Researcher: The target is an anti-sigma regulatory factor, a Ser/Thr protein kinase from an unclassified Streptomyces, possibly just one domain of it. The site is a helical face bearing arginines and leucines, beside strand residues with aromatic side chains. The design is an 81-residue minibinder.

Target: MRPAPVRPQVWTHCWLMEACVPRLARLHARTRLGLMAWSGPQESAVRVITEVVRNAVQHVGAGRVTLTMSVDEDDVLLVDVTDPRPAGHGLDEALLGSDGTGMGFVRQLGGEVSWFPDESGSGKTIRVRMQPRGLGPTFPVVEAP

Starting binder: MSRITVVFPEDDDPDDPIELSDLLEVGADLAKDVSPDFIIGIYSKKGNYVINVYDKDHPPPKDPELELLAYYTKEDVEEMQ

Modelled complex:
Amino acid sequence: MRPAPVRPQVWTHCWLMEACVPRLARLHARTRLGLMAWSGPQESAVRVITEVVRNAVQHVGAGRVTLTMSVDEDDVLLVDVTDPRPAGHGLDEALLGSDGTGMGFVRQLGGEVSWFPDESGSGKTIRVRMQPRGLGPTFPVVEAP
Amino acid sequence: MSRITVVFPEDDDPDDPIELSDLLEVGADLAKDVSPDFIIGIYSKKGNYVINVYDKDHPPPKDPELELLAYYTKEDVEEMQ
């Protein structure tokens, strides 16, 4: 009897930051979402992951960035992007930022954004949770009354 | 199911186009995480890149428009050191 493909519960990958890393993250994410068979909006998740990784590369610029993806028992996608720069002034406001820019764009695509410091205090993780049904997209909904 | 197909359109992101070397890296990384019974094939078809992940004993049907560019098994990548 042949086993079914093992669906990895957690995947992680680490890059030294450079300009091509957001593209590599995009390609890895697309592949891994397919392998994980996550039932949510996979194109939105790829865009979210790319944007969060791009933000790290652009604003931190050096050191390693780590992407961790997992799907929990409720089929919720968890995305962690870790960089070696501690949270600065305004991180909470940036994560709540205006729609259509930076992290505001992530929430428009259905991402619930949070962050926490690493254990050493020298870096941080940006966490995005995405529901399998794309709960409450922030895009305008056109519905007749 | 025992087969996964991922398509990468040529113009997926026109500001940051895909290169084959990027997909070779993705395929090699993926091969580390699958069962040894699986093959990771990287192809081109009509201007798109395609990755197929399939069981050695259940290969996908032949598609004459798919041009094989590279493939990996877990054994291949473990020997690369």

Modeller: Every structure and binding effect here is inferred by computation, not observed. Mutations are always in the binder, and each step is compared with the reference, the best design so far.

Researcher: Could Ile4 to Arg, Ile18 to Phe and His58 to Gln cost the binder some of its grip?

Modeller: No, the predicted grip tightens. In the binder's first strand, Arg4 trades contact with target Gly34 for Leu35, despite nearing the like-charged Arg32. Loop residue 18, previously against target Leu27 alone, now also reaches Arg23 and Arg26, while binder Glu19 gains a salt bridge to Arg23. Position 58 stays off the interface. Broader packing may help, but no mutation can take sole credit. This becomes the reference.

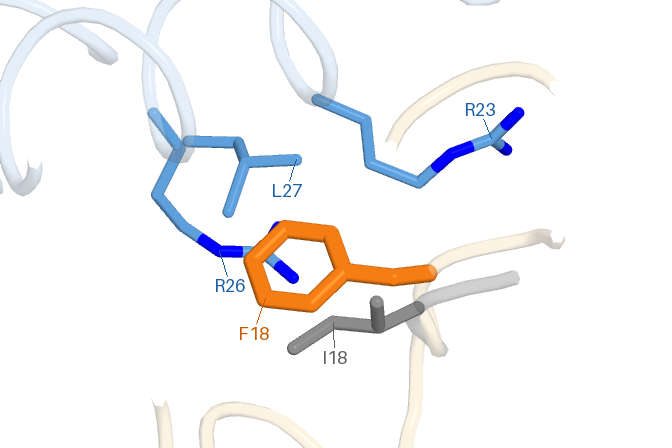
Ile18 to Phe beside target Arg23, Arg26 and Leu27, with the old side chain gray, the new one orange and target residues blue. Each close-up shows one of several predicted models, with close polar atoms joined by dashes; the text goes by what most predictions agree on, which may be fewer bonds.

Researcher: Do Glu25 to Phe and Leu30 to Pro, both in the first helix, hurt binding?

Modeller: Yes, predicted binding suffers badly. Glu25 hydrogen-bonds to target His13, Trp15 and His28 and rests against Leu24, whereas phenylalanine makes no lasting contact. Position 30 moves from target Thr31 to Leu35, and proline may distort the helix too. The reference stands.

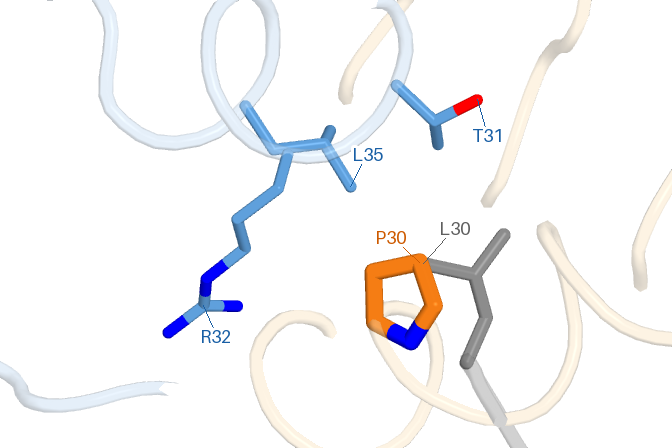
Leu30 to Pro with target Thr31, Arg32 and Leu35.

Researcher: Would Val6 to Ala with Glu25 to Ser be expected to raise or lower binding?

Modeller: Lower it, most likely by a lot. Ala6, in the first strand, still touches target Thr31, but Ser25 keeps only the hydrogen bond to target His28. Serine is probably too short to span glutamate's partners. Neither mutation is kept.

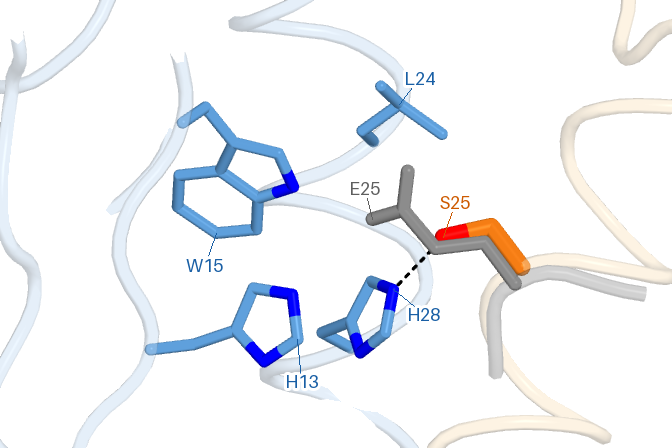
Glu25 to Ser with target His13, Trp15, Leu24 and His28.

Researcher: Could Asp16 to Asn and Glu25 to Tyr loosen the grip?

Modeller: Yes, the predicted grip loosens sharply, and no reliable pose emerges. In the reference, loop residue Asp16 forms salt bridges with target Arg23 and Arg26. Asparagine lacks that charge, and tyrosine puts a bulky ring where Glu25 accepts hydrogen bonds. Either could be responsible, and both are dropped.

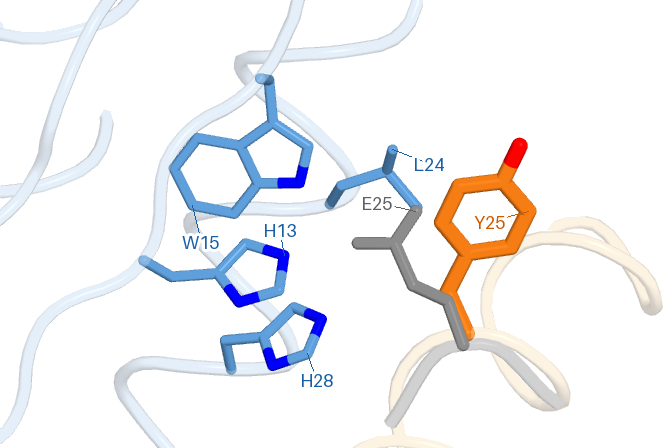
Glu25 to Tyr with target His13, Trp15, Leu24 and His28.

Researcher: Does binding suffer with Asp13 to Tyr and Glu25 to Gln?

Modeller: Yes, severely in the prediction, which cannot place the binder with confidence. Tyrosine cannot reproduce the salt bridge from the loop's Asp13 to target Arg26. Glutamine retains glutamate's length but turns an acceptor oxygen into a donor group, which may suit the target's rings less well. We keep the reference.

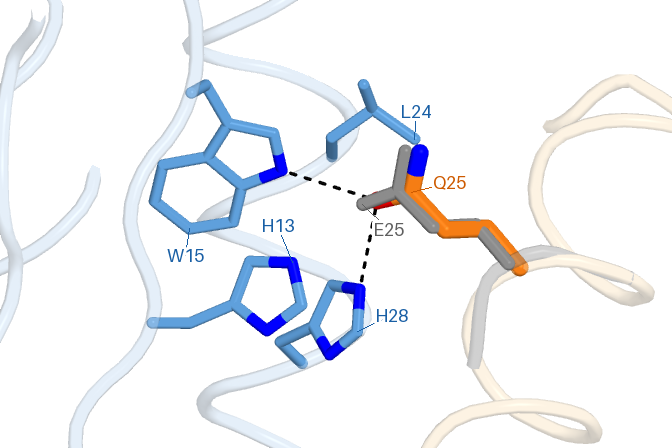
Glu25 to Gln with target His13, Trp15, Leu24 and His28.

Researcher: Which way would Arg4 to Met, Asp13 to Pro and Glu19 to Tyr move binding?

Modeller: Far down, most likely, with no dependable pose. Methionine removes the like charge near target Arg32, but the loop gives up acids that pair with target Arg26 and Arg23. That loss plausibly outweighs any relief, so the set is discarded.

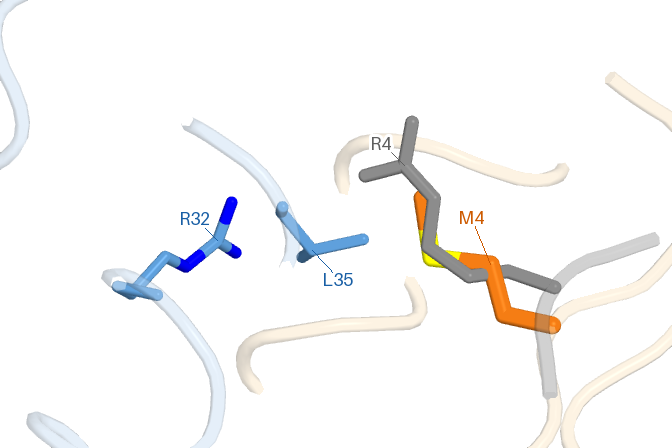
Arg4 to Met with target Arg32 and Leu35.

Researcher: Could Val6 to Glu and Glu25 to Ala cost some grip?

Modeller: Yes, the modelled grip is much looser and the pose uncertain. Glutamate brings a charge to where Val6 lies against target Thr31, and alanine has no side-chain group to take over Glu25's hydrogen bonds. Neither carries forward.

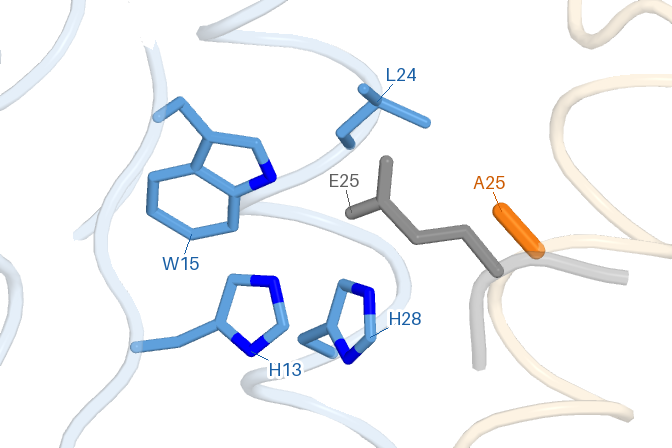
Glu25 to Ala with target His13, Trp15, Leu24 and His28.

Researcher: Do Phe8 to Gln and Glu25 to Tyr hurt?

Modeller: Yes, predicted binding falls steeply, without a trustworthy pose. Phe8, in the first strand, covers target Leu27, Arg30 and Thr31, and polar glutamine is probably a poor substitute for its ring. Glu25's carboxylate goes too, so the causes are entangled. The reference is unchanged.

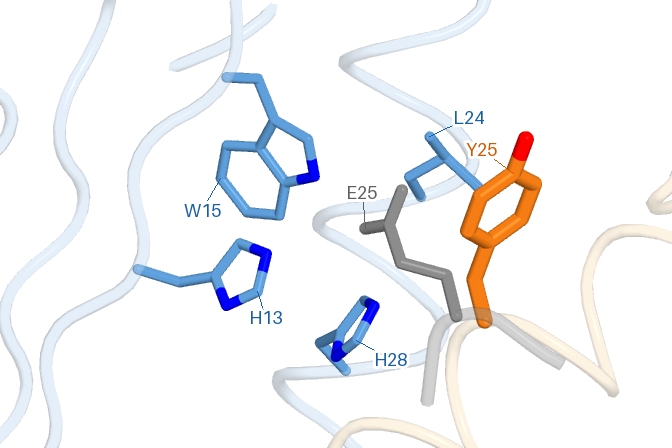
Glu25 to Tyr with target His13, Trp15, Leu24 and His28.

Researcher: Should we expect Arg4 to Val and Asp16 to Tyr to raise or lower binding?

Modeller: Lower it, most likely. Val4 only grazes target Leu35. Tyr16 still lies against target Arg23, keeps its backbone hydrogen bond to Arg26 and adds one to the backbone of target Ala19, but the salt bridges are gone. Binder Asp12 also nears the like-charged target Glu43. The new bond seems insufficient compensation, and the reference stays.

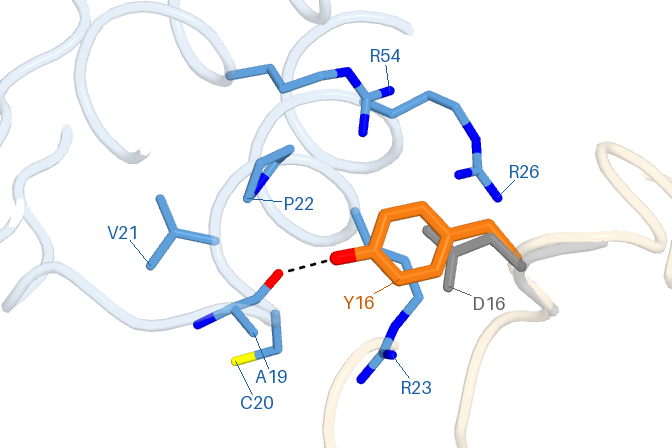
Asp16 to Tyr with target residues including Ala19, Arg23 and Arg26.

Researcher: Could Asp13 to Met, Asp29 to Phe and Asp33 to Glu weaken the hold?

Modeller: Yes, the predicted hold is far weaker, and no pose is convincing. On the reference's first helix, Asp29 hydrogen-bonds to target Trp11 and, like Asp33, pairs with Arg32. Glu33 preserves its charge, but the hydrophobic replacements at 13 and 29 cannot form salt bridges, a likely cost. All are dropped.

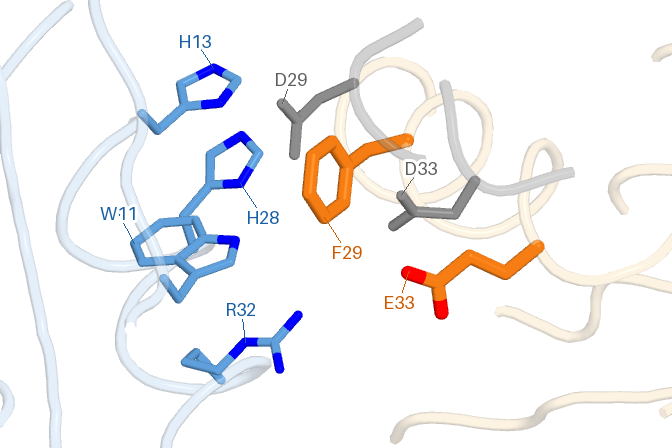
Asp29 to Phe and Asp33 to Glu with target Trp11, His13, His28 and Arg32.

Researcher: Do Pro17 to Asp, Phe18 to Tyr and Leu30 to Trp harm binding?

Modeller: Yes, greatly, according to the prediction, which leaves the pose unresolved. Pro17 only brushes target Arg23 but may stiffen the binder's loop. Tyrosine adds a hydroxyl to the ring lying on target Arg23, Arg26 and Leu27, and tryptophan may crowd target Thr31. These are guesses, and the reference holds.

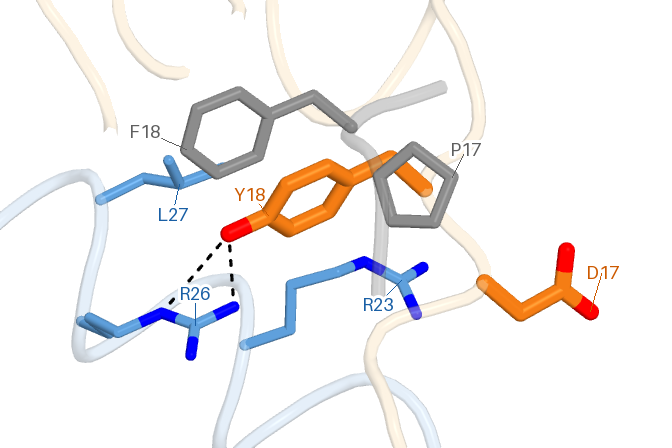
Phe18 to Tyr and Pro17 to Asp with target Arg23, Arg26 and Leu27.

Researcher: Would Asp13 to Ile, Asp16 to Ser and Leu23 to Ile send binding up or down?

Modeller: Well down, in the prediction, with no credible pose. The loop sheds acids facing target Arg23 and Arg26. The binder's Leu23, a helix residue touching target Leu27, also becomes beta-branched, which helices tend to disfavor. None is retained.

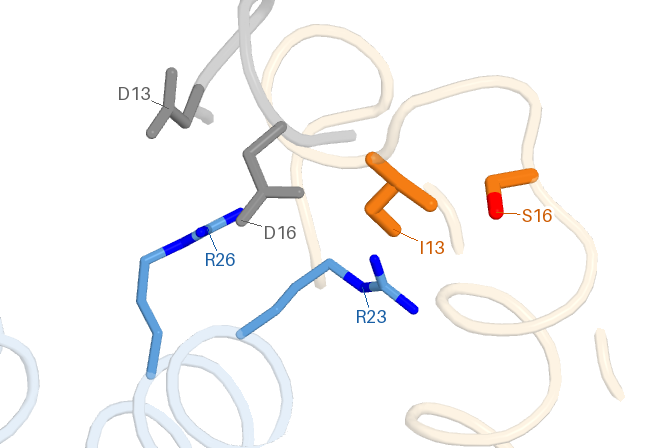
Asp16 to Ser and Asp13 to Ile, laid onto the reference's pose, with target Arg23 and Arg26.

Researcher: Could Val6 to Ala and Phe18 to Ile cost the binder some grip?

Modeller: No, the predicted grip tightens. Ala6 hardly reaches target Thr31, and Ile18, the starting residue restored, touches only target Leu27. Binder Phe8 also loses Thr31, and binder Leu23 loses Leu27, so the contacts do not explain the gain. This becomes the reference. Since Ala6 is tolerated here, Ser25 looks the likelier culprit in their earlier pairing.

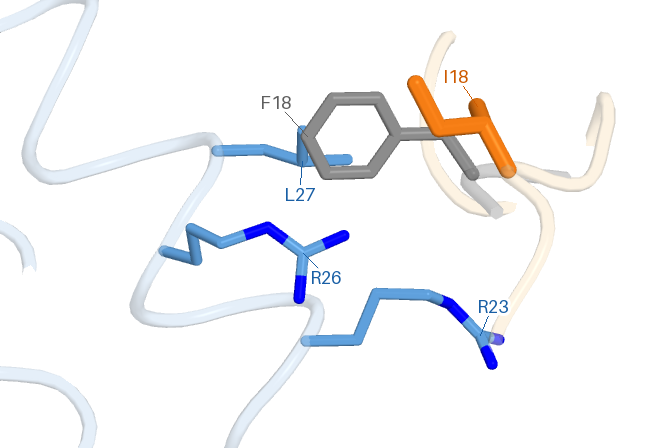
Phe18 to Ile with target Arg23, Arg26 and Leu27.

Researcher: Do Ile18 to Phe, Asp22 to Gln and Glu25 to Met hurt binding?

Modeller: Yes, the predicted loss is large and the placement unreliable. Asp22, in the first helix, pairs with target Arg23 and nestles against Leu24 and Leu27. Glutamine removes its charge, and methionine cannot match Glu25's hydrogen bonding. An earlier reference accommodates Phe18, so the lost acids seem likelier causes. The set is rejected.

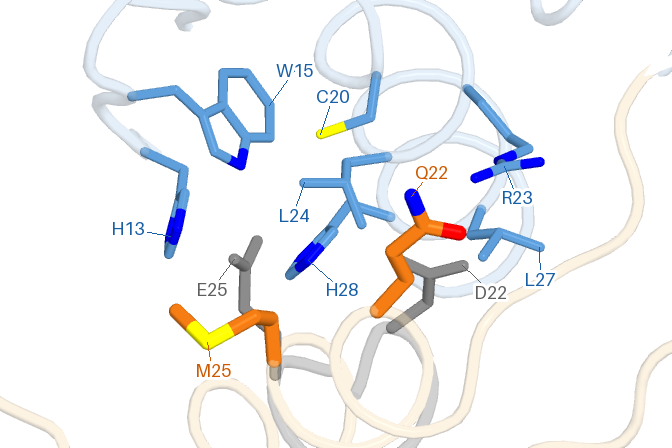
Asp22 to Gln and Glu25 to Met with target residues including His13, Trp15, Arg23 and His28.

Researcher: Would Ile18 to Leu, Glu25 to Asp and Asp33 to Gly be expected to raise or lower binding?

Modeller: Lower it considerably, most likely. Leu18 adds contact with target Arg23. The shorter Asp25 keeps target Trp15, His28 and Leu24 but misses His13. Gly33 gives up the salt bridge to target Arg32, and binder Asp13 loses its own to Arg26. Reach may matter at 25 as well as charge, though glycine could also loosen the helix. The reference remains.

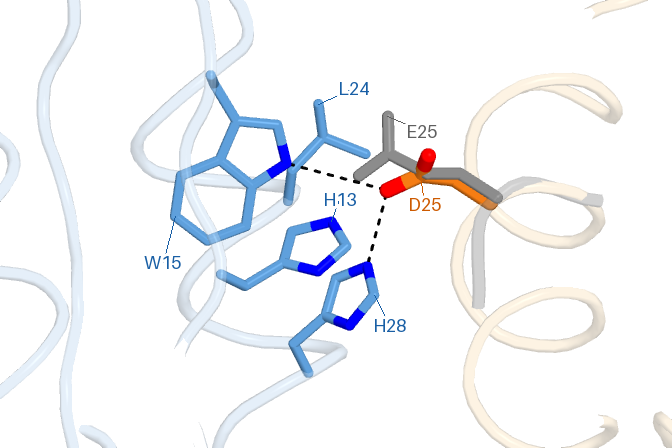
Glu25 to Asp with target His13, Trp15, Leu24 and His28.

Researcher: Could Arg4 to Ser, Phe8 to His and Asp29 to Glu loosen the grip?

Modeller: Yes, markedly in the prediction, and the binder shifts. Ser4 lets go of target Leu35, and His8 of Leu27 and Arg30. Glu29 touches target His13 and His28 but loses the Trp11 hydrogen bond and Arg32 salt bridge. Binder Glu25 also loses its bonds to Trp15 and His28. New contacts from binder Arg3 and Thr5 apparently fail to compensate, so nothing is kept.

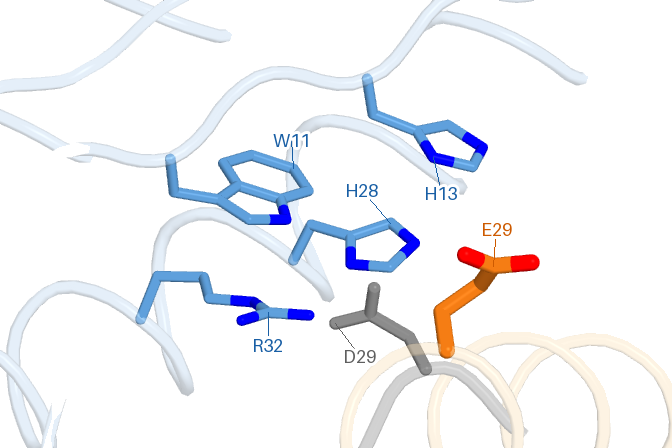
Asp29 to Glu with target Trp11, His13, His28 and Arg32.

Researcher: Does binding suffer with Phe8 to Trp and Asp16 to Gln?

Modeller: Yes, it is predicted to suffer heavily, with no clear pose. Tryptophan may be too large for Phe8's place against target Leu27 and Arg30, while glutamine forfeits Asp16's salt bridge to target Arg23. Both are set aside.

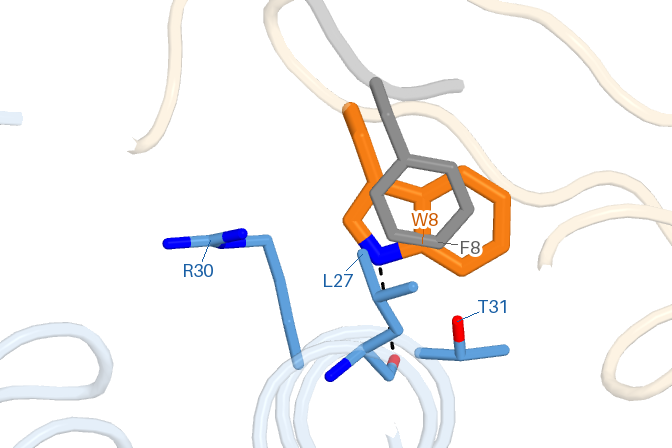
Phe8 to Trp with target Leu27, Arg30 and Thr31.

Researcher: Where would Glu25 to Lys, Asp29 to Glu and Leu30 to Val take binding?

Modeller: Much lower, most likely, and the pose is in doubt. Lysine reverses the charge facing target His13, Trp15 and His28. Glu29 may overshoot aspartate's fit between target Trp11 and Arg32, and valine offers less reach toward Thr31. We stay with the reference.

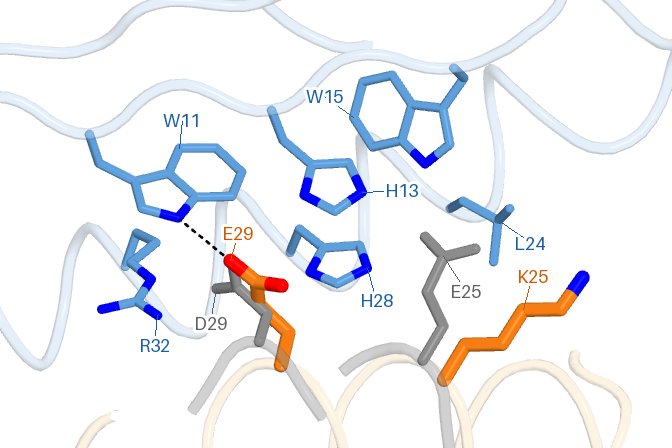
Asp29 to Glu and Glu25 to Lys with target Trp11, His13, Trp15, Leu24, His28 and Arg32.

Researcher: Could Asp22 to Glu, Asp55 to Ser and Glu65 to Asp cost some grip?

Modeller: Yes, the predicted grip loosens greatly. Glu22 keeps the salt bridge to target Arg23 and contact with Leu24, losing only Leu27. Positions 55, in the third strand, and 65, in a loop, have no stable target contact before or after. So small a change in contacts hardly explains the drop. These mutations are not kept.

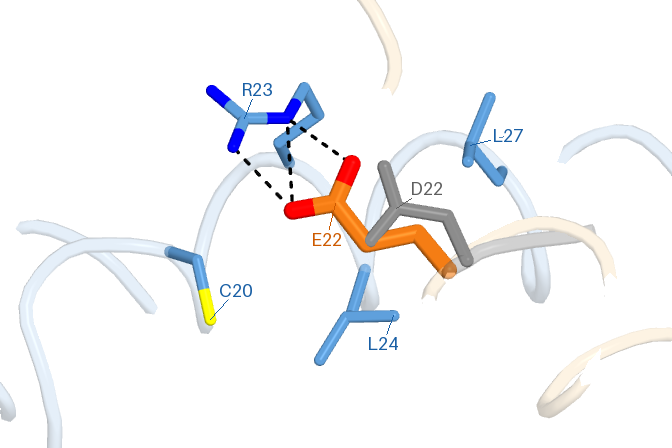
Asp22 to Glu with target Cys20, Arg23, Leu24 and Leu27.

Researcher: Which design is best overall?

Modeller: The one carrying Ile4 to Arg, Val6 to Ala and His58 to Gln, with Ile18 restored. It is predicted to bind better than the start, with a confidently modelled interface.

Final binder: MSRRTAVFPEDDDPDDPIELSDLLEVGADLAKDVSPDFIIGIYSKKGNYVINVYDKDQPPPKDPELELLAYYTKEDVEEMQ

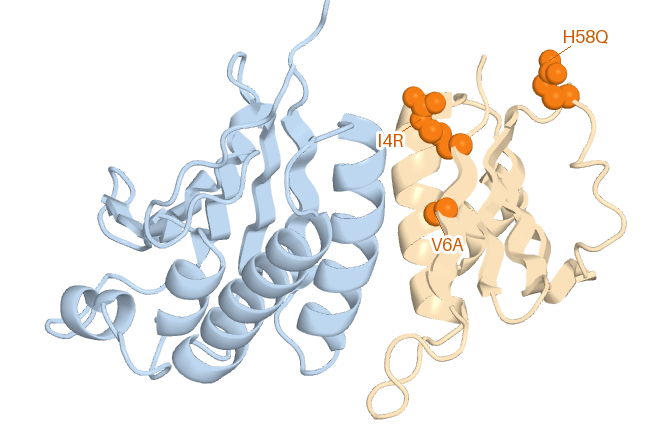
The final complex, target pale blue and binder pale orange, with side chains that differ from the start as orange spheres.

Researcher: What does this target want from a binder?

Modeller: The predictions favor acids around a hydrophobic patch. Binder Asp12 and Asp13 pair with target Arg26, Asp12 also with Arg30, Asp16 and Asp22 with Arg23, and Asp29 and Asp33 with Arg32. Glutamate is favored at 25, where it reaches target His13, Trp15 and His28; every variant replacing it fares far worse in the predictions.

For packing, they favor binder Phe8, Ile18 and Val26 around target Leu27, Leu30 against Thr31, and Arg4's long side chain against Leu35, with alanine sufficient at 6. They argue against neutralizing the acids, assuming aspartate and glutamate are interchangeable, or making Phe8 polar or bulkier. Because every step combines mutations, these preferences remain inferences about individual positions.